Biochemist: A phenylalanine sits on a target loop between a proline and a glycine, beside a stretch of mostly nonpolar strand. That is our site on actinodefensin-associated protein B from an unclassified Streptomyces, and we have a 63-residue helical minibinder for it.

The target, possibly one domain of the protein: MTTTPSTTPPPLPQLPPPGTPLRLGERVTLTPLPFGGAVLAAGSSLAVSDCGERDAEILGRLLGVGVPPPEAGAPVARFTAQLIAAGWLVPDRSS

The starting binder: SYALAAKIDYKILKRYFKALPSEEAERDEKRLDYLIENIDDAKELLAAMKKMKDKWEKKAKAQ

Here is the predicted structure of the unmutated complex.
């Protein structure tokens, strides 16, 4: 079954399609902190970023489910876009 | 890299010092800075930081 590709603009110009798998960027690690939250750390740039408990929960969901649907709302979409733009997350498009 | 591991361990230890404030936490915070500045061997630095993390993990569990 082949279908004509949609020519509509993407629903969020900053994000891949909803459900696109996401993974940590190359040499990026996510380390839980004592008393909640986590640290993202990039081996390539030596950058570290603190995630509060809420942000760490969202990040875990992004890694498990992928790009959020529009129903997740603008704050989640903006957070996801920022993580991708900074290289903390990358779309898994190896397929 | 050992530099990234040290940055992560630093944040973990700072979280313990903030959560369990004491004269010992202040002393260990200064000792942590000393270790980072004065131990050149990455394996040795991370081992020293791990000992400190293990100490503070036990303190947190004793609460």
């Amino acid at each position: 079954m082949t279908t004509t590709p949609s020519t509509t603009p993407p629903p969020l110009p900053q994000l891949p399609p909803p459900g696109t798998p996401l993974r940590l960027g190359e040499r990026v690690t996510l380390t839980p902190l004592p008393f909640g939250g986590a640290v993202l750390a990039a081996g390539s740039s030596l950058a570290v970023s603190d995630c509060g408990e809420r942000d760490a929960e969202i990040l875990g969901r992004l890694l498990g489910v992928g790009v959020p649907p529009p129903e997740a709302g603008a704050p989640v979409a903006r957070f996801t876009a920022q993580l991708i733009a900074a290289g903390w997350l990358v779309p898994d498009r190896s397929s | 890299s050992y530099a990234l591991a040290a940055k992560i361990d630093y944040k973990i230890l700072k979280r313990y010092f903030k959560a369990l404030p004491s004269e010992e936490a202040e002393r260990d915070e200064k000792r942590l800075d000393y270790l980072i500045e004065n131990i050149d061997d990455a394996k040795e630095l991370l081992a020293a930081m791990k000992k400190m993390k293990d100490k503070w993990e036990k303190k947190a569990k004793a609460q």

How do they meet?

Structural biologist: All structures here are predictions, and effects on binding are judged from those models rather than measured. The binder's first helix lies across the site. Its Leu4, Lys7, Ile8 and Lys11 face the target's strands, while Ile12, Arg15, Tyr16 and Ala19 meet the target loop carrying Pro34, Phe35 and Gly36.

Biochemist: What does K11E do, in the middle of that helix?

Structural biologist: It is predicted to bind worse. Lys11 lies against the target's Val39 and Val48 and forms a salt bridge with Asp50. Glutamate yields no reliable binding arrangement, probably because it brings a negative charge toward another. The starting design remains the current lead.

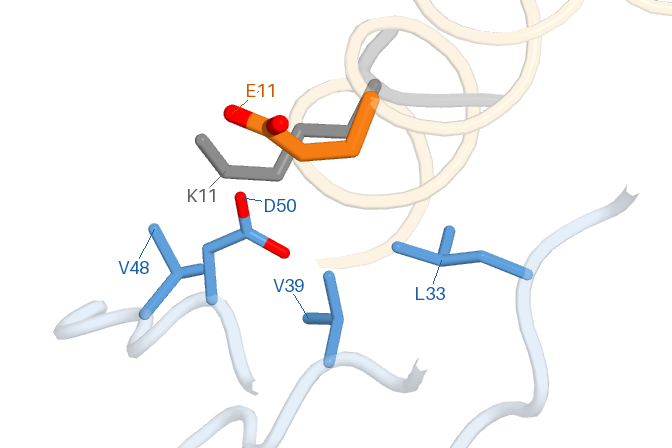
K11E near the target's Leu33, Val39, Val48 and Asp50, with the old side chain gray, the new one orange and target residues blue. Dashes in these pictures mark polar contacts in a single prediction; the text goes by what most predictions agree on, which may be fewer bonds.

Biochemist: And R15N, one turn along?

Structural biologist: Predicted binding is improved, and this becomes the current lead. Arg15 touches the target's Leu33 and Pro34 and hydrogen bonds to the backbone of Pro34 and Gly36. Asn15 keeps those nonpolar neighbors, adds Phe35, and bonds to the backbone of Phe35 and Gly36. The binder's Ala60 also comes into contact with Phe35. A short amide may let the loop nestle closer.

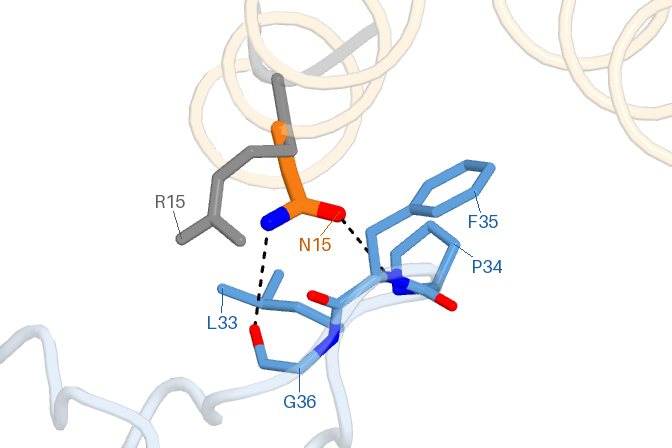
R15N beside the target's Leu33, Pro34, Phe35 and Gly36.

Biochemist: With Asn15 in place, how does I8H fare?

Structural biologist: It ranks far worse. Ile8 rests on the target's Thr31 and Ala41, and with histidine the complex can't be modelled with confidence. A flat, polar ring is presumably a poor substitute for a compact hydrocarbon against those small strand residues.

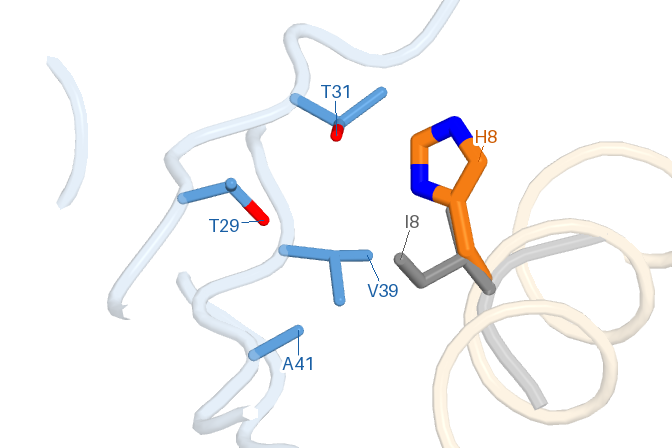
I8H laid onto the earlier design's pose, with the target's Thr29, Thr31, Val39 and Ala41.

Biochemist: What about histidine at another position, N15H?

Structural biologist: That design is predicted to bind much worse, and its placement is uncertain. Histidine can form hydrogen bonds, but its rigid ring may be unable to aim them at the target's Phe35 and Gly36 backbone as the asparagine amide does.

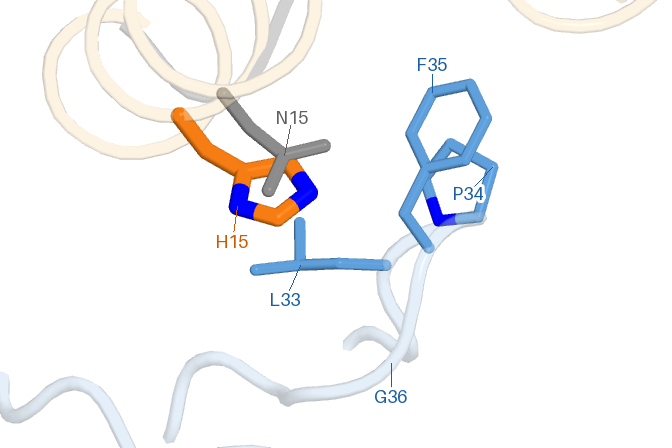
N15H with the target's Leu33, Pro34, Phe35 and Gly36.

Biochemist: Suppose that position turns nonpolar, with N15I?

Structural biologist: Predicted binding is greatly reduced, and no dependable complex emerges. The target's Leu33 and Pro34 offer a greasy surface, but isoleucine's side chain cannot hydrogen bond. It would likely cover the loop's backbone without satisfying it.

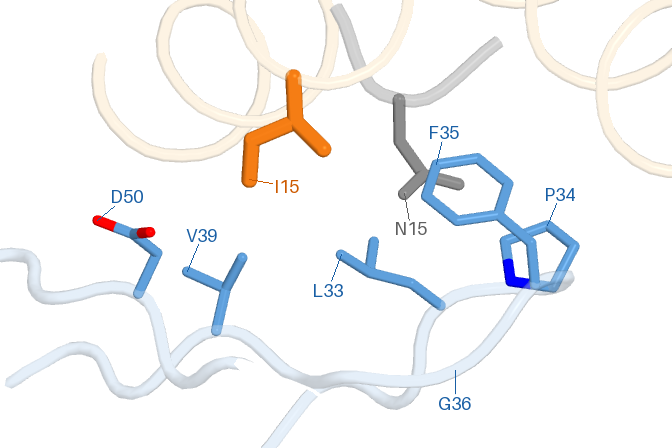
N15I among the target's Leu33, Pro34, Phe35, Gly36, Val39 and Asp50.

Biochemist: Over on the binder's third helix, what comes of A60L?

Structural biologist: It ranks far worse than the current lead. Ala60 touches the target's Phe35, and so does Leu60, so the contacts don't explain the drop. The larger side chain reaches no new partner.

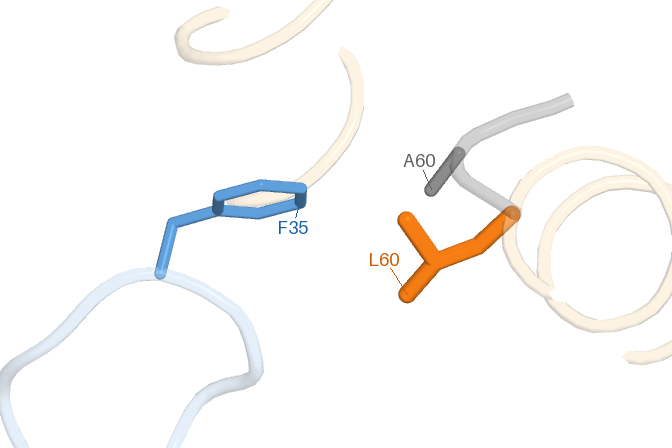
A60L next to the target's Phe35.

Biochemist: How about L4V, near the start of the first helix?

Structural biologist: Predicted binding is sharply reduced. In the current lead, Leu4 spans the target's Ala41, Ala42 and Leu46, whereas Val4 retains only Leu46. Valine is a carbon shorter and seems unable to reach the alanines, leaving part of that nonpolar patch uncovered.

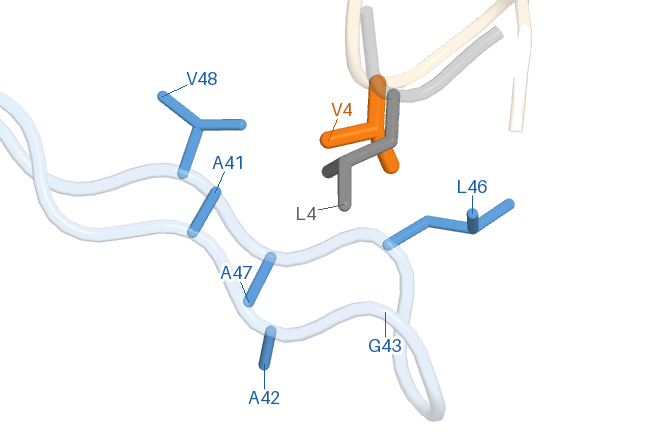
L4V with the target's Ala41, Ala42, Gly43, Leu46, Ala47 and Val48.

Biochemist: What happens with an uncharged residue at 11, K11T?

Structural biologist: The design is predicted to bind far worse. Lys11 here contacts the target's Val39 and pairs with Asp50, while the threonine version has no trustworthy docked position. Threonine has neither the reach nor the charge for that salt bridge, which suggests that merely avoiding repulsion is not enough.

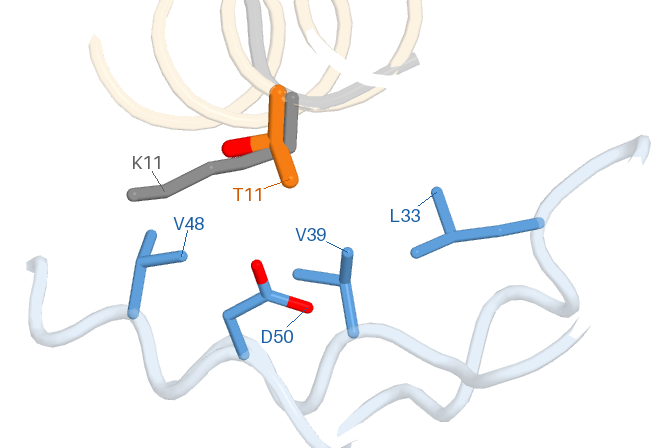
K11T near the target's Leu33, Val39, Val48 and Asp50.

Biochemist: I8L exchanges one isomer for another. What is the result?

Structural biologist: It ranks far worse, and the prediction doesn't settle on a binding mode. Leucine is about as large and hydrophobic as isoleucine, but branches one carbon farther from the backbone. I infer that the fit against the target's Thr31 and Ala41 depends on shape as well as greasiness.

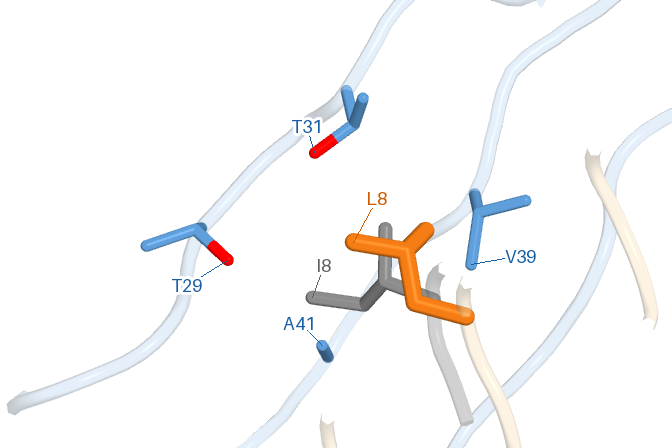
I8L with the target's Thr29, Thr31, Val39 and Ala41.

Biochemist: And K11E again, now alongside Asn15?

Structural biologist: Against the current lead, predicted binding is heavily reduced. Once more there is no convincing complex when an acid replaces the lysine that pairs with the target's Asp50. Whatever Asn15 gains at the loop apparently cannot offset the charge reversal.

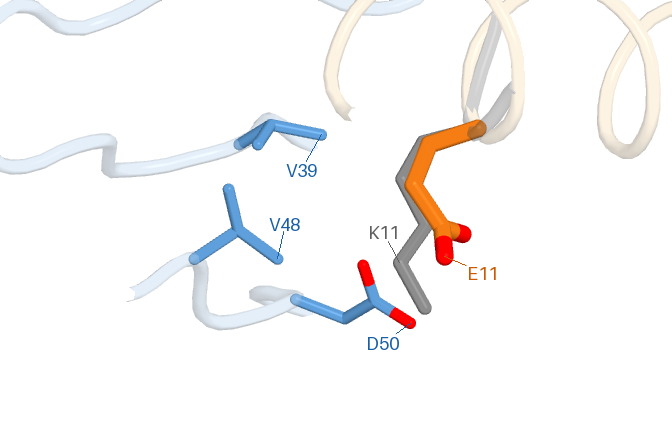
K11E laid onto the earlier design's pose, with the target's Val39, Val48 and Asp50.

Biochemist: Threonine branches where isoleucine does. How does I8T compare?

Structural biologist: It is predicted to bind much worse. Thr8 still touches the target's Thr31 but loses Ala41. Together with histidine and leucine, this suggests the position needs isoleucine's branching, length and nonpolar surface all at once.

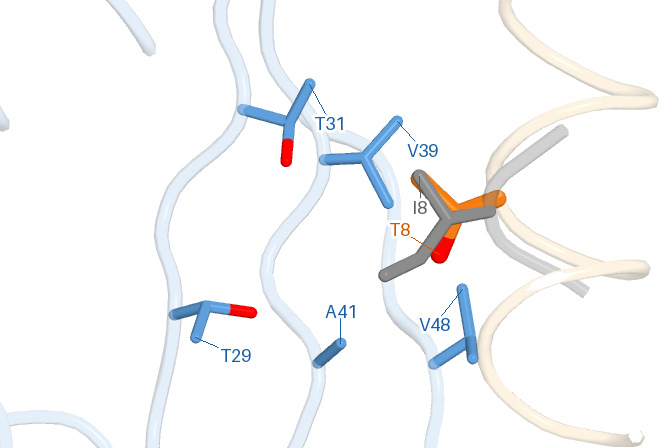
I8T with the target's Thr29, Thr31, Val39, Ala41 and Val48.

Biochemist: What about N15V, which is close to asparagine in size?

Structural biologist: That ranks far worse, with the binder's position left in doubt. Like isoleucine, valine has no side-chain donor for the backbone of the target's Phe35 and Gly36. Being small is apparently not sufficient here.

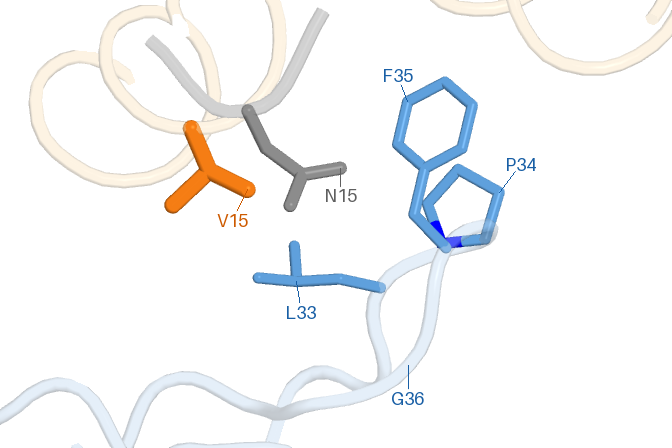
N15V beside the target's Leu33, Pro34, Phe35 and Gly36.

Biochemist: And a larger residue at position 4, L4Y?

Structural biologist: Predicted binding is greatly reduced. Leucine's fit against the target's Ala41, Ala42 and Leu46 gives way to a model too uncertain to read contacts from. A rigid ring tipped with a hydroxyl may sit awkwardly on that nonpolar patch.

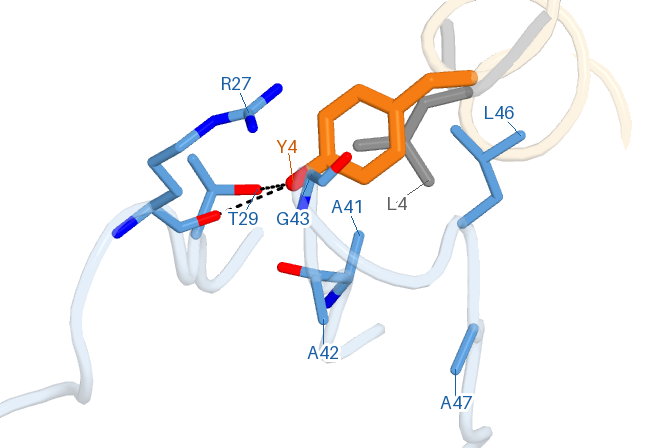
L4Y among the target's Arg27, Thr29, Ala41, Ala42, Gly43, Leu46 and Ala47.

Biochemist: Where does K11R land?

Structural biologist: It is predicted to bind better and takes over as the current lead, with Asn15 retained. Arg11 keeps the salt bridge to the target's Asp50 and the contact with Val39, and adds Val48, which lysine doesn't reach in the previous lead. Its longer side chain and broad guanidinium group plausibly cover the valines while still meeting the acid.

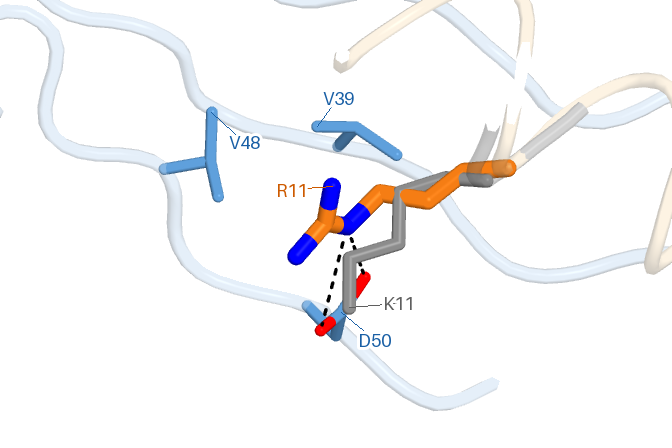
K11R with the target's Val39, Val48 and Asp50.

Biochemist: On that background, what does N15Y give?

Structural biologist: A design that ranks far worse and can't be placed reliably. In the current lead, Asn15 touches the target's Leu33, Pro34 and Phe35 and bonds to the Phe35 backbone. Tyrosine's donor lies at the far end of a stiff ring, probably out of position. Bulk alone is an unlikely explanation, since the long but flexible arginine is accommodated in the starting design.

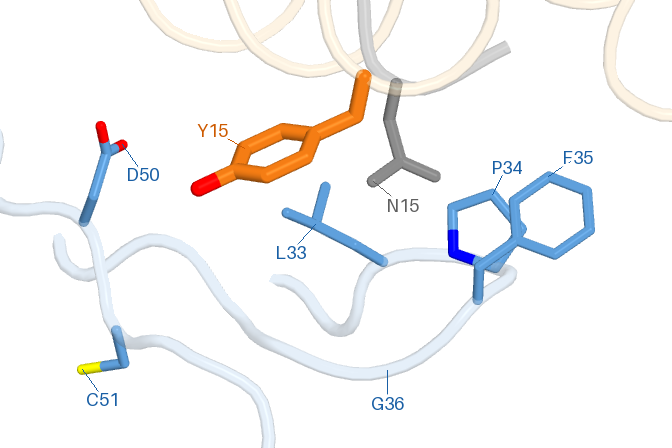
N15Y with the target's Leu33, Pro34, Phe35, Gly36, Asp50 and Cys51.

Biochemist: How does a ring without the hydroxyl do at position 4, L4F?

Structural biologist: It is predicted to bind far worse. Leu4 now contacts the target's Ala41 and Leu46, and Phe4 keeps both while adding Ala42, Gly43 and Val48. Those contacts don't account for the loss, and they show that touching more of the target need not improve a design. Given the valine and tyrosine results, leucine may simply be the closest fit.

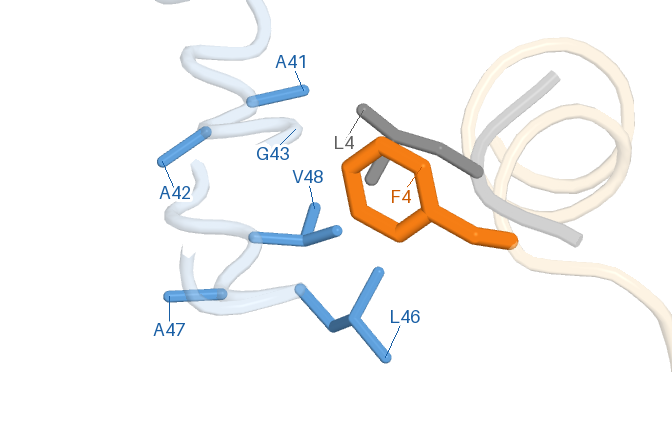
L4F with the target's Ala41, Ala42, Gly43, Leu46, Ala47 and Val48.

Biochemist: What of K7M, which keeps a long side chain but removes its charge?

Structural biologist: Predicted binding is much reduced, with no credible bound arrangement. Lys7 lies along the target's Val48 and hydrogen bonds to the backbone of Leu46. Methionine could mimic the nonpolar stem but has no amino group, so the lost hydrogen bond is a likely cause.

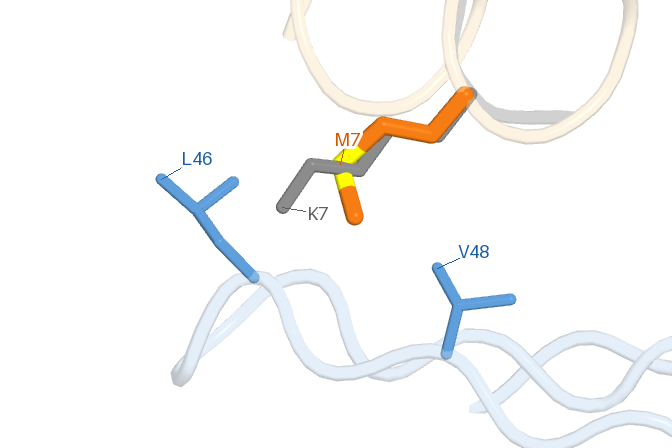
K7M beside the target's Leu46 and Val48.

Biochemist: And A19Y, at the far end of the first helix?

Structural biologist: It ranks better, making it the current lead. Tyr19 contacts the target's Phe35, as Ala19 does, while the binder's Ala60 loses its contact with that ring. Tyrosine probably offers Phe35 a broader, aromatic surface, though an unchanged partner doesn't by itself establish that.

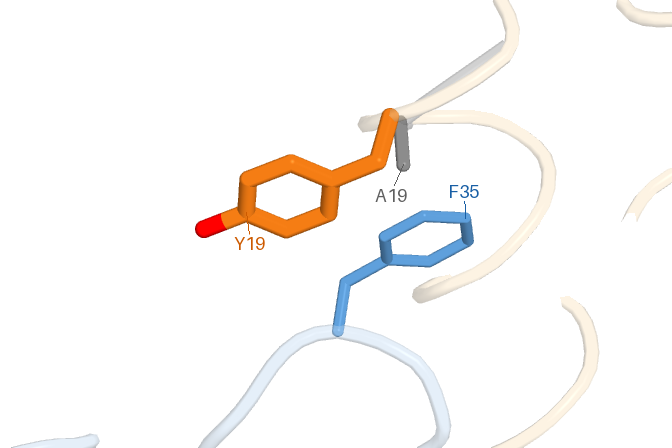
A19Y next to the target's Phe35.

Biochemist: Which design comes out best overall?

Structural biologist: The one carrying the substitutions R15N, K11R and A19Y. It ranks far better than the starting design, and its interface is predicted with confidence.

Its sequence: SYALAAKIDYRILKNYFKYLPSEEAERDEKRLDYLIENIDDAKELLAAMKKMKDKWEKKAKAQ

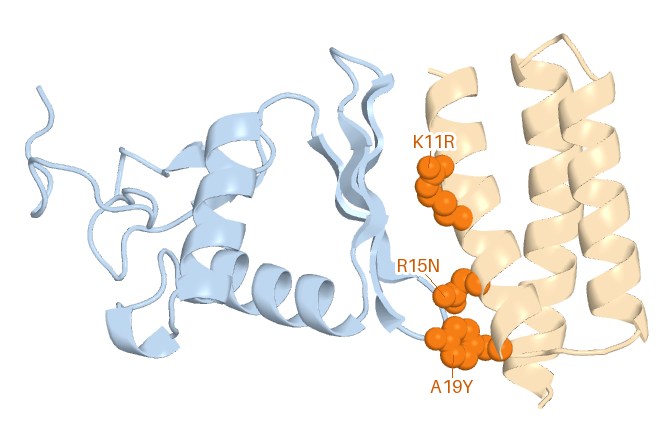
The whole final complex, with the target pale blue, the binder pale orange and the side chains that differ from the start as orange spheres.

Biochemist: So what does this target want from a binder?

Structural biologist: Along the strands, the predictions favor closely fitted aliphatic side chains: binder Leu4 against the target's Ala41 and Leu46, and Ile8 against Thr31 and Ala41. Beside them, they favor long, positive side chains, with Lys7 reaching the target's Leu46 backbone and Arg11 crossing Val39 and Val48 to pair with Asp50.

At the loop, they favor a compact hydrogen-bond donor, Asn15, for the backbone of the target's Phe35, and an aromatic Tyr19 against its ring. The binder's Ile12 and Tyr16 meet Pro34, and Tyr16 and Leu20 also flank Phe35, though no substitution tests those positions.

The changes to avoid, by these predictions, are shortening position 4 or making it aromatic, replacing Ile8 even with leucine, removing the positive side chain at 7 or 11, putting a ring or branched hydrocarbon at 15, and enlarging Ala60 to leucine.